The target is a YlxR family protein from a Deltaproteobacteria bacterium.

Target sequence: MRRPNDKPQRTCIGCMGRDSKEHMMRIAANGDTLMLDEEGRMPGRGAYLHYHNRCITSFSHNKARELRSLKRKISPDERRKLAEMIHAWLASSAALE

Starting nanobody, numbered sequentially rather than by an antibody scheme: QVQLVESGGGLVQSGDSLRLSCTASGRLSGIFFVGWYRQAPGKRRELVADITIRRPNKYADSVKGRFTISRDNTKDTVYLQMNSLKPEDTAVYYCNADYPSTYQEYWGKGTQVTVSS

In silico complex, binder last:
Amino acid sequence: MRRPNDKPQRTCIGCMGRDSKEHMMRIAANGDTLMLDEEGRMPGRGAYLHYHNRCITSFSHNKARELRSLKRKISPDERRKLAEMIHAWLASSAALE
Amino acid sequence: QVQLVESGGGLVQSGDSLRLSCTASGRLSGIFFVGWYRQAPGKRRELVADITIRRPNKYADSVKGRFTISRDNTKDTVYLQMNSLKPEDTAVYYCNADYPSTYQEYWGKGTQVTVSS
Repeated sequence: MRRPNDKPQRTCIGCMGRDSKEHMMRIAANGDTLMLDEEGRMPGRGAYLHYHNRCITSFSHNKARELRSLKRKISPDERRKLAEMIHAWLASSAALE
Repeated sequence: QVQLVESGGGLVQSGDSLRLSCTASGRLSGIFFVGWYRQAPGKRRELVADITIRRPNKYADSVKGRFTISRDNTKDTVYLQMNSLKPEDTAVYYCNADYPSTYQEYWGKGTQVTVSS
């Protein structure tokens, strides 16, 4: 039985801890490219990552060639590039505050 | 680099209030995450409350309704207002912040909060 007001839980792809989706960034595929889903509106499966440098760094340095939550392959270069994109987005978002 | 300094801890009685402050030596306006963690003796460090850009503030279930996190960027300071304190809130409280520009996480040295019954 679902509890009222419970938010869907997901596993962070950085620290592997579980948390509510609302506390994490969503990553989704646009064709062959992984990207940050800023508005949460991209179709398909999502991968989730905490708003923490330690989680972003763990994701970026992970050697696994598969991203299980999206059921797709991912190279070390793709991990690094995605982490750089995330940091750029966080920097521009923090500057607007 | 950035230093975080906590203050406002102390010994209080059950039901009392305290306000913790965390002041950054750098600017808070550049962060994407800032939060309070606590660690009681023999326990793991746990998140108490945080402010994350573009997301609602987060609170641990054990403190919801009693604690409020806030920040003042003009003073580069984050606050934790702790009301209706219980002995279970006894812990060292740590401030933590993440900046996108450094890829680093920063921690304060902590401030002790002790709540007697």

All structures and binding outcomes here are computed predictions, not measurements.

Trial 1. In the binder's CDR3, D98 hydrogen-bonds to target H52 and rests against H52 and N53, while Y103 lies on target H87. Is D98A with Y103I predicted to help, hurt or make no difference?

Result: It hurts badly. No reliable bound structure emerges. Losing the hydrogen bond at 98 is a plausible cause, but either substitution could be responsible.

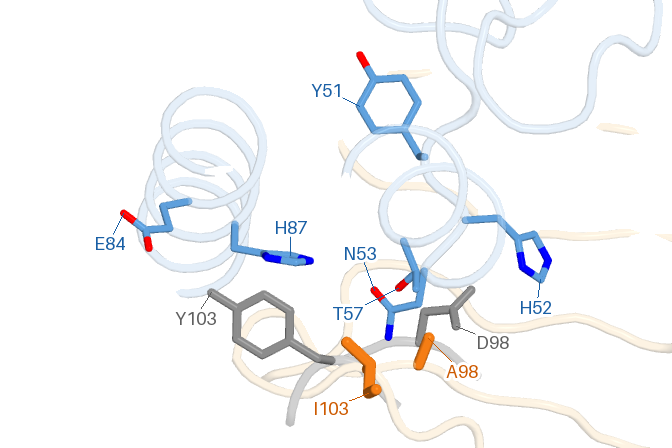
D98A and Y103I near target H52, N53 and H87, with old side chains gray, new ones orange and target residues blue. Dashes in these pictures mark polar contacts in a single prediction; the discussion ignores those that don't recur across predictions.

Trial 2. Binder I53, in CDR2, touches target L90, S93 and E97, and D98 bonds to target H52. Would ordering I53N with D98Y give a better predicted binder?

Result: No, a far worse one, with no trustworthy placement on the target. Asparagine may suit the greasy L90 poorly, and tyrosine may crowd H52.

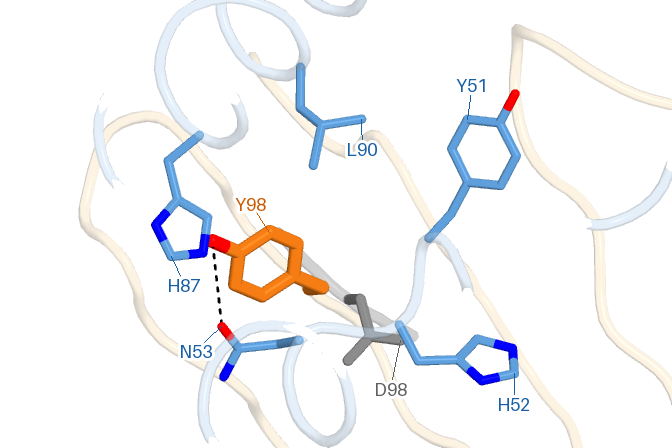
D98Y beside target Y51, H52 and N53.

Trial 3. Would you expect D98E, which lengthens the binder's acid at target H52 and N53, to destabilise the complex?

Result: No, the complex is likely stabilised. E98 keeps the H52 hydrogen bond and adds one to the backbone of N53, probably thanks to its extra reach. Although contacts with target R54 and H87 fade elsewhere, this design becomes the incumbent, the best so far.

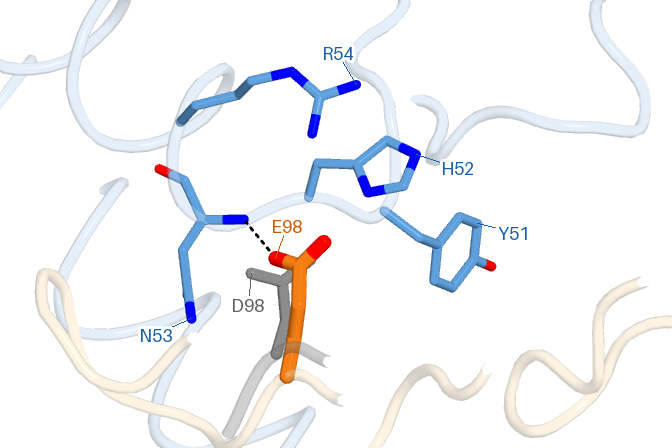
D98E with target H52, N53 and R54.

Trial 4. In CDR3, binder P100 sits against target L90 and A91, while Y103 now has no steady partner. Is P100A with Y103R a predicted upgrade?

Result: Yes, an upgrade, and both are carried forward. A100 keeps proline's contacts, and R103 lies along target H87 and hydrogen-bonds to it. The gain could come from that attachment, a less constrained loop, or both.

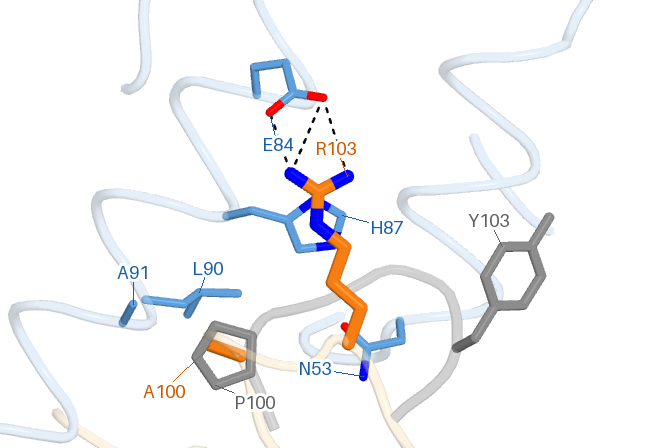
P100A and Y103R facing target H87, L90 and A91.

Trial 5. The binder's R54, in CDR2, leans on target W89, and A100 on target L90 and A91. Does R54K with A100P weaken predicted binding?

Result: Yes, greatly. K54 touches target Y51 and W89, and proline keeps alanine's partners. However, binder F32 loses target H52 and N53, and binder T52 loses Y51, suggesting that the pair unsettles neighbouring loops.

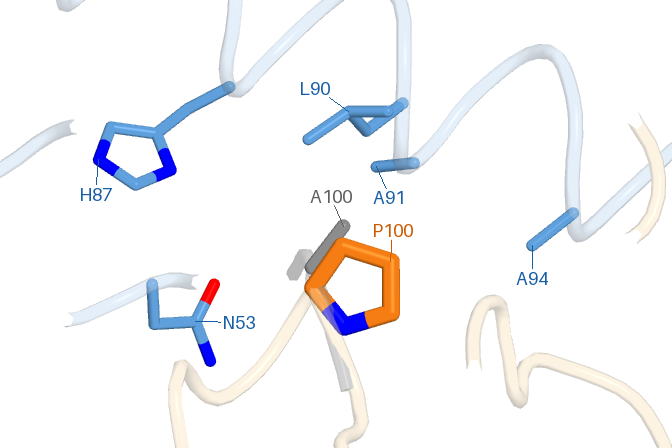
A100P near target H87, L90 and A91.

Trial 6. In CDR1, binder F32 nestles among target Y51, H52, N53 and L90, and F33 meets H52. How does F32I with F33E rate in the prediction: helpful, harmful or neutral?

Result: Very harmful. E33 gains a hydrogen bond to H52, but I32 reaches only Y51 and L90. One polar bond apparently cannot replace the broad surfaces of two aromatic rings.

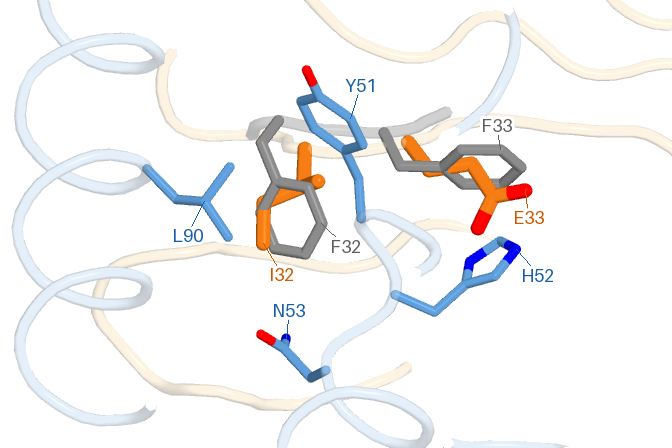
F32I and F33E against target Y51, H52, N53 and L90.

Trial 7. R54G removes the binder side chain resting on target W89. Should you order it in expectation of a better binder?

Result: No, it is predicted to be worse. Glycine makes no lasting contact, and neighbouring binder I53 loses target L90. Arginine's long side chain probably both covers the tryptophan and steadies CDR2.

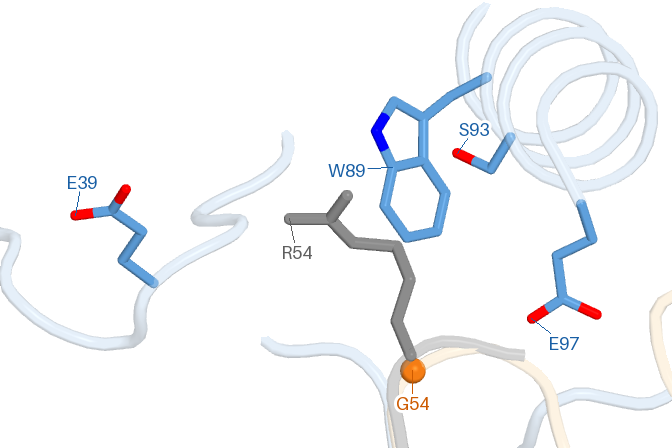
R54G near target E39 and W89.

Trial 8. Binder Q104, in CDR3, only grazes target N53. Is Q104R likely to destabilise the complex?

Result: No, predicted stability stays about the same, and Q104 is kept. R104 hydrogen-bonds to N53 through its own backbone, which needs no particular side chain and may explain the indifference.

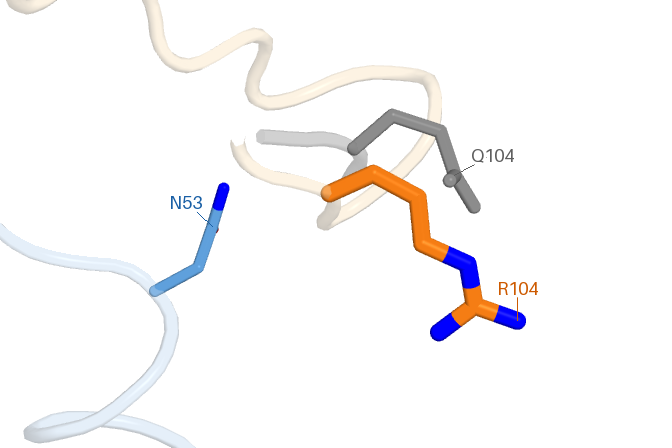
Q104R next to target N53.

Trial 9. Binder I31, in CDR1, brushes target A94, and E105, in CDR3, scarcely reaches target R54. Does the prediction make I31S with E105D an upgrade?

Result: Yes, and the pair enters the incumbent. S31 stays marginal, while D105 hydrogen-bonds to target N53 and binder A100 gains target H87. The shorter acid seems well placed for the asparagine's amide, though serine may contribute too.

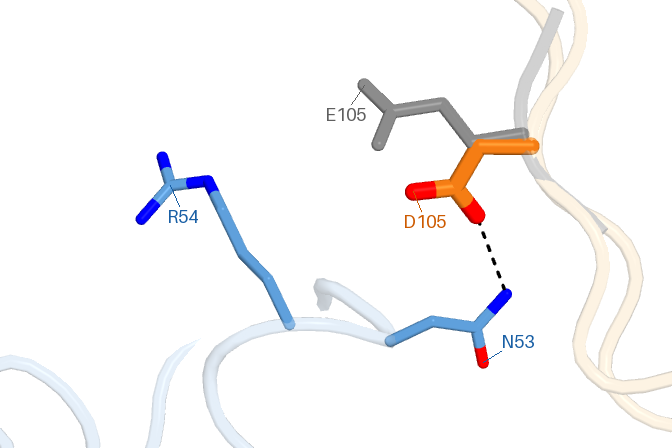
E105D with target N53 and R54.

Trial 10. Binder T52, in CDR2, contacts target Y51, and A100 fits against target H87, L90 and A91. Is binding expected to weaken with T52V and A100F?

Result: Yes, sharply. V52 keeps Y51, but F100 trades H87 for A94, and binder R55 and R103 lose hydrogen bonds to the target. The ring may be too bulky to lie against this helix, although the missing threonine hydroxyl could also matter.

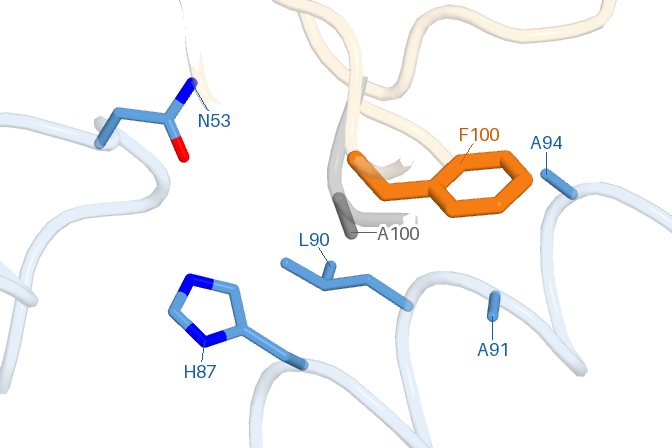
A100F along target H87, L90, A91 and A94.

Trial 11. Binder F32 and F33 share target H52, with F32 also covering Y51, N53 and L90. What is the forecast for F32L with F33S: help, harm or neither?

Result: Severe harm. L32 retains only Y51 and L90, and S33 hardly meets H52. Salt bridges appear from binder E98 to target R54 and binder R103 to target E84, but seem unable to make up for the lost aromatic packing.

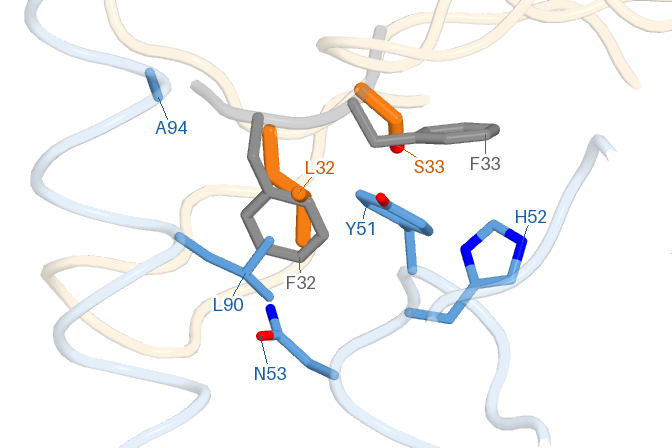
F32L and F33S near target Y51, H52, N53 and L90.

Trial 12. F32W enlarges the binder's ring among target Y51, H52, N53 and L90. Would ordering it give a better predicted binder?

Result: No, a much worse one. Tryptophan keeps those partners and adds a hydrogen bond to the Y51 backbone, yet binder I53, Y99 and A100 lose their respective contacts with target L90, N53 and H87. The larger ring probably wedges the surrounding loops away.

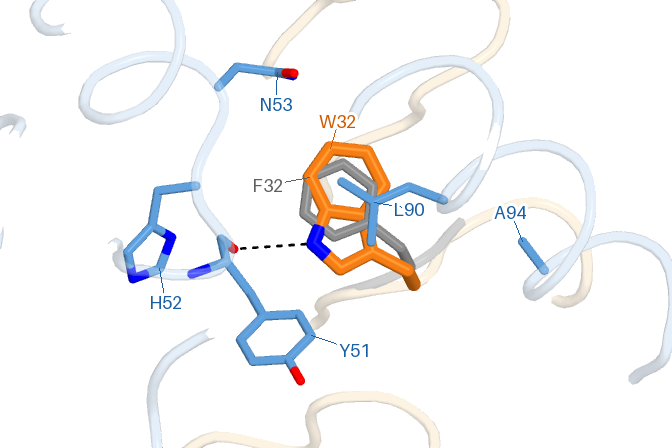
W32 from F32W among target Y51, H52, N53 and L90.

Trial 13. Binder R103 lies along target H87 and hydrogen-bonds to it. Would you expect R103K to destabilise the complex?

Result: No, stability likely stays the same, and arginine remains. Lysine keeps the packing without the hydrogen bond, suggesting that a long, positive side chain matters more than that bond.

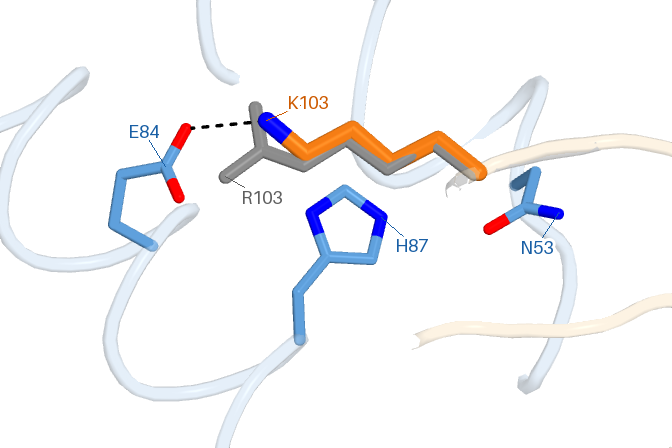
R103K near target E84 and H87.

Trial 14. Binder F32 occupies the site formed by target Y51, H52, N53 and L90, and D105 bonds to that same N53. Is F32Y with D105H a predicted upgrade?

Result: No, a steep downgrade. Y32 hydrogen-bonds to the N53 backbone but leaves H52, H105 finds no steady partner, and binder Y99 loses its bond to N53. The added hydroxyl may shift the ring, though losing the aspartate could hurt as well.

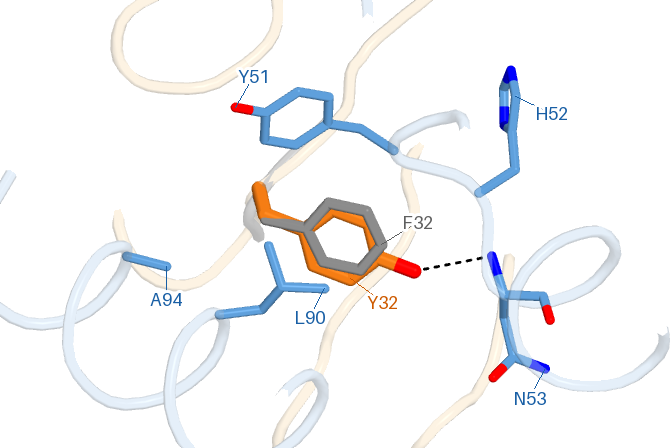
F32Y beside target Y51, H52, N53 and L90.

Trial 15. Binder S31 skims target A94, while R103 bonds to and rests on target H87. Does S31K with R103M weaken predicted binding?

Result: Yes, it does. K31 remains peripheral, M103 touches H87 without a hydrogen bond, and binder D105 loses its bond to target N53. Since lysine was tolerated at 103, the lost positive charge near target E84 is a suspect, but S31K cannot be excluded.

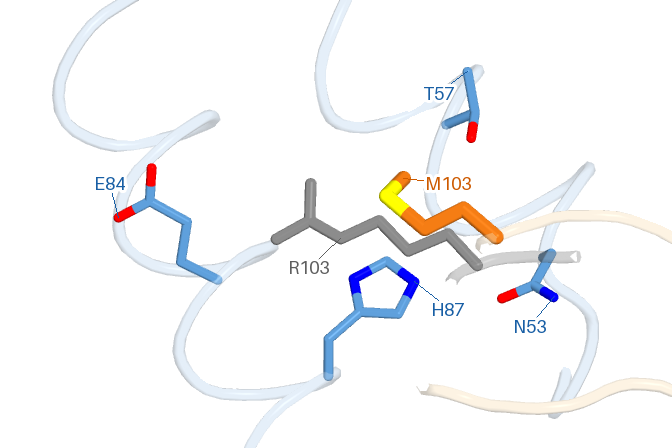
R103M near target N53, E84 and H87.

Trial 16. Binder A100 touches target H87, L90 and A91, and its neighbour S101 barely reaches A91. Rate the predicted effect of A100S with S101H: helps, hurts or neutral?

Result: Neutral, so the incumbent stands. S100 hydrogen-bonds to the side chain and backbone of H87 while binder R103 loses its bond there, perhaps an even exchange. H101 stays at the fringe. Serine appears small enough for position 100.

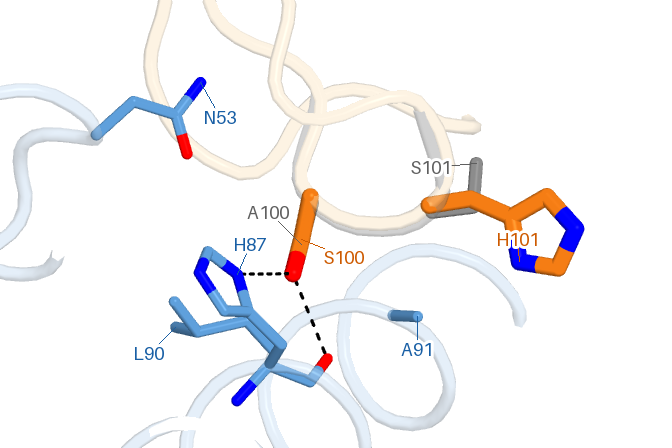
A100S and S101H by target H87, L90 and A91.

Trial 17. The binder's F32 covers target Y51, H52, N53 and L90, and R103 holds target H87. Would F32N with R103Y be worth ordering for better predicted binding?

Result: No, it comes out far worse. N32 bonds to the Y51 backbone but packs only against L90, and Y103 touches H87 without bonding. Giving up both a buried ring and a positive charge probably outweighs the new bond.

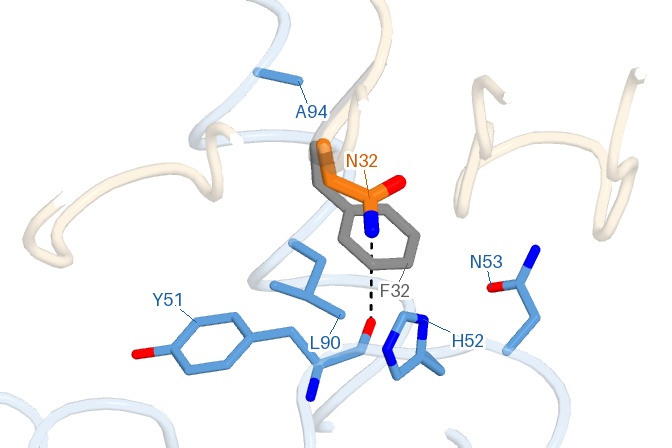
F32N with target Y51, H52, N53 and L90.

Trial 18. Binder A100 and R103 both contact target H87, with A100 also on L90 and A91. Should A100P with R103Y, restoring the starting residues, be expected to destabilise the complex?

Result: Yes, probably severely. P100 loses H87, Y103 only rests on it, and binder R55 loses its bond to the backbone of target E22. This supports the pair adopted in trial 4 without showing which member matters more.

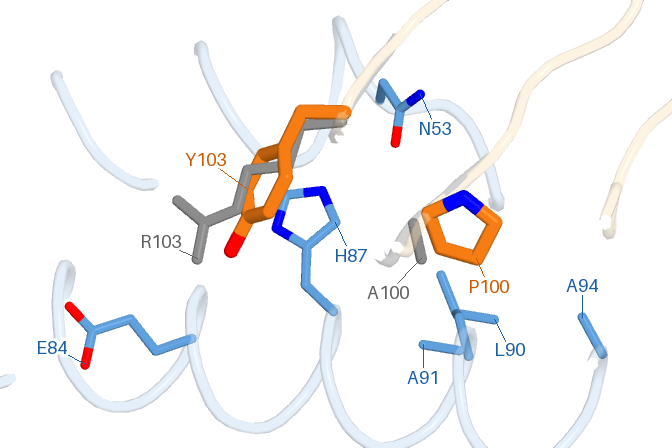
A100P and R103Y facing target H87, L90 and A91.

Trial 19. Binder A100 sits against target H87, L90 and A91, with R103 bonded to H87. Is A100V with R103N an upgrade in the prediction?

Result: No, a large downgrade. Valine keeps alanine's partners, but N103 only grazes target N53 and H87, and binder I53 shifts from target L90 to Y51. Asparagine is probably too short, and valine's branching may add strain.

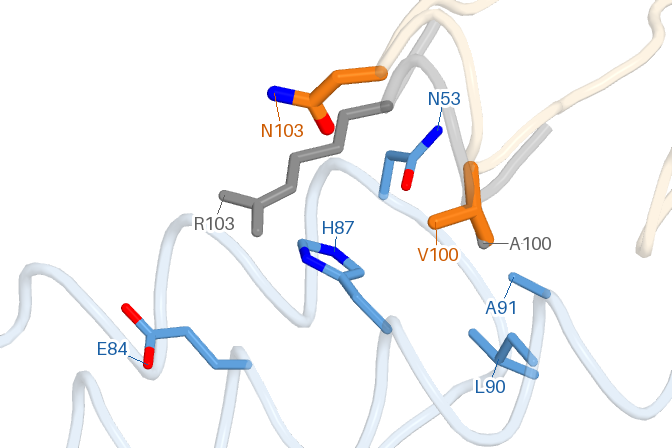
A100V and R103N near target N53, H87, L90 and A91.

The best design overall comes from trial 9. It carries I31S, D98E, P100A, Y103R and E105D, has a confidently modelled interface, and is predicted to bind far better than the start.

Final sequence: QVQLVESGGGLVQSGDSLRLSCTASGRLSGSFFVGWYRQAPGKRRELVADITIRRPNKYADSVKGRFTISRDNTKDTVYLQMNSLKPEDTAVYYCNAEYASTRQDYWGKGTQVTVSS

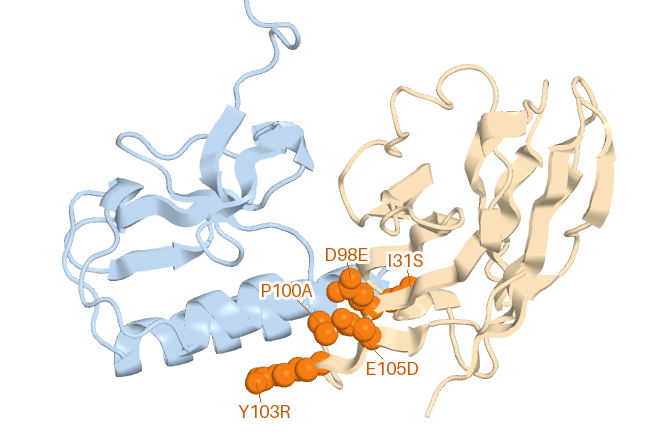
The final complex, with the target pale blue, the binder pale orange and side chains changed from the start as orange spheres.

The predictions favor a binder that grips the target's Y51, H52 and N53 together with the helix bearing H87 to A91. Phenylalanine at binder position 32 bridges the two. Tryptophan alone is very costly there, and every pair that replaces F32 also loses. F33 adds packing on target H52. Around these rings, the preferred polar partners are glutamate at 98 for target H52 and the N53 backbone and, less certainly, aspartate at 105 for N53.

Against the helix, the predictions favor a small residue at binder 100, alanine or serine, and a long positive one at 103, arginine or lysine, though most of this evidence comes from paired substitutions. In CDR2, they favor keeping R54, which covers target W89 and forms a salt bridge with target E39 in the final model. Binder I53 on target L90 and R55 on target E22 and Y51 complete that side, while positions 101 and 104 appear more forgiving.

The changes to avoid are removing the CDR1 rings, stripping the side chain from 54, putting bulk or proline at 100, and accepting a new hydrogen bond at the expense of the packing around it.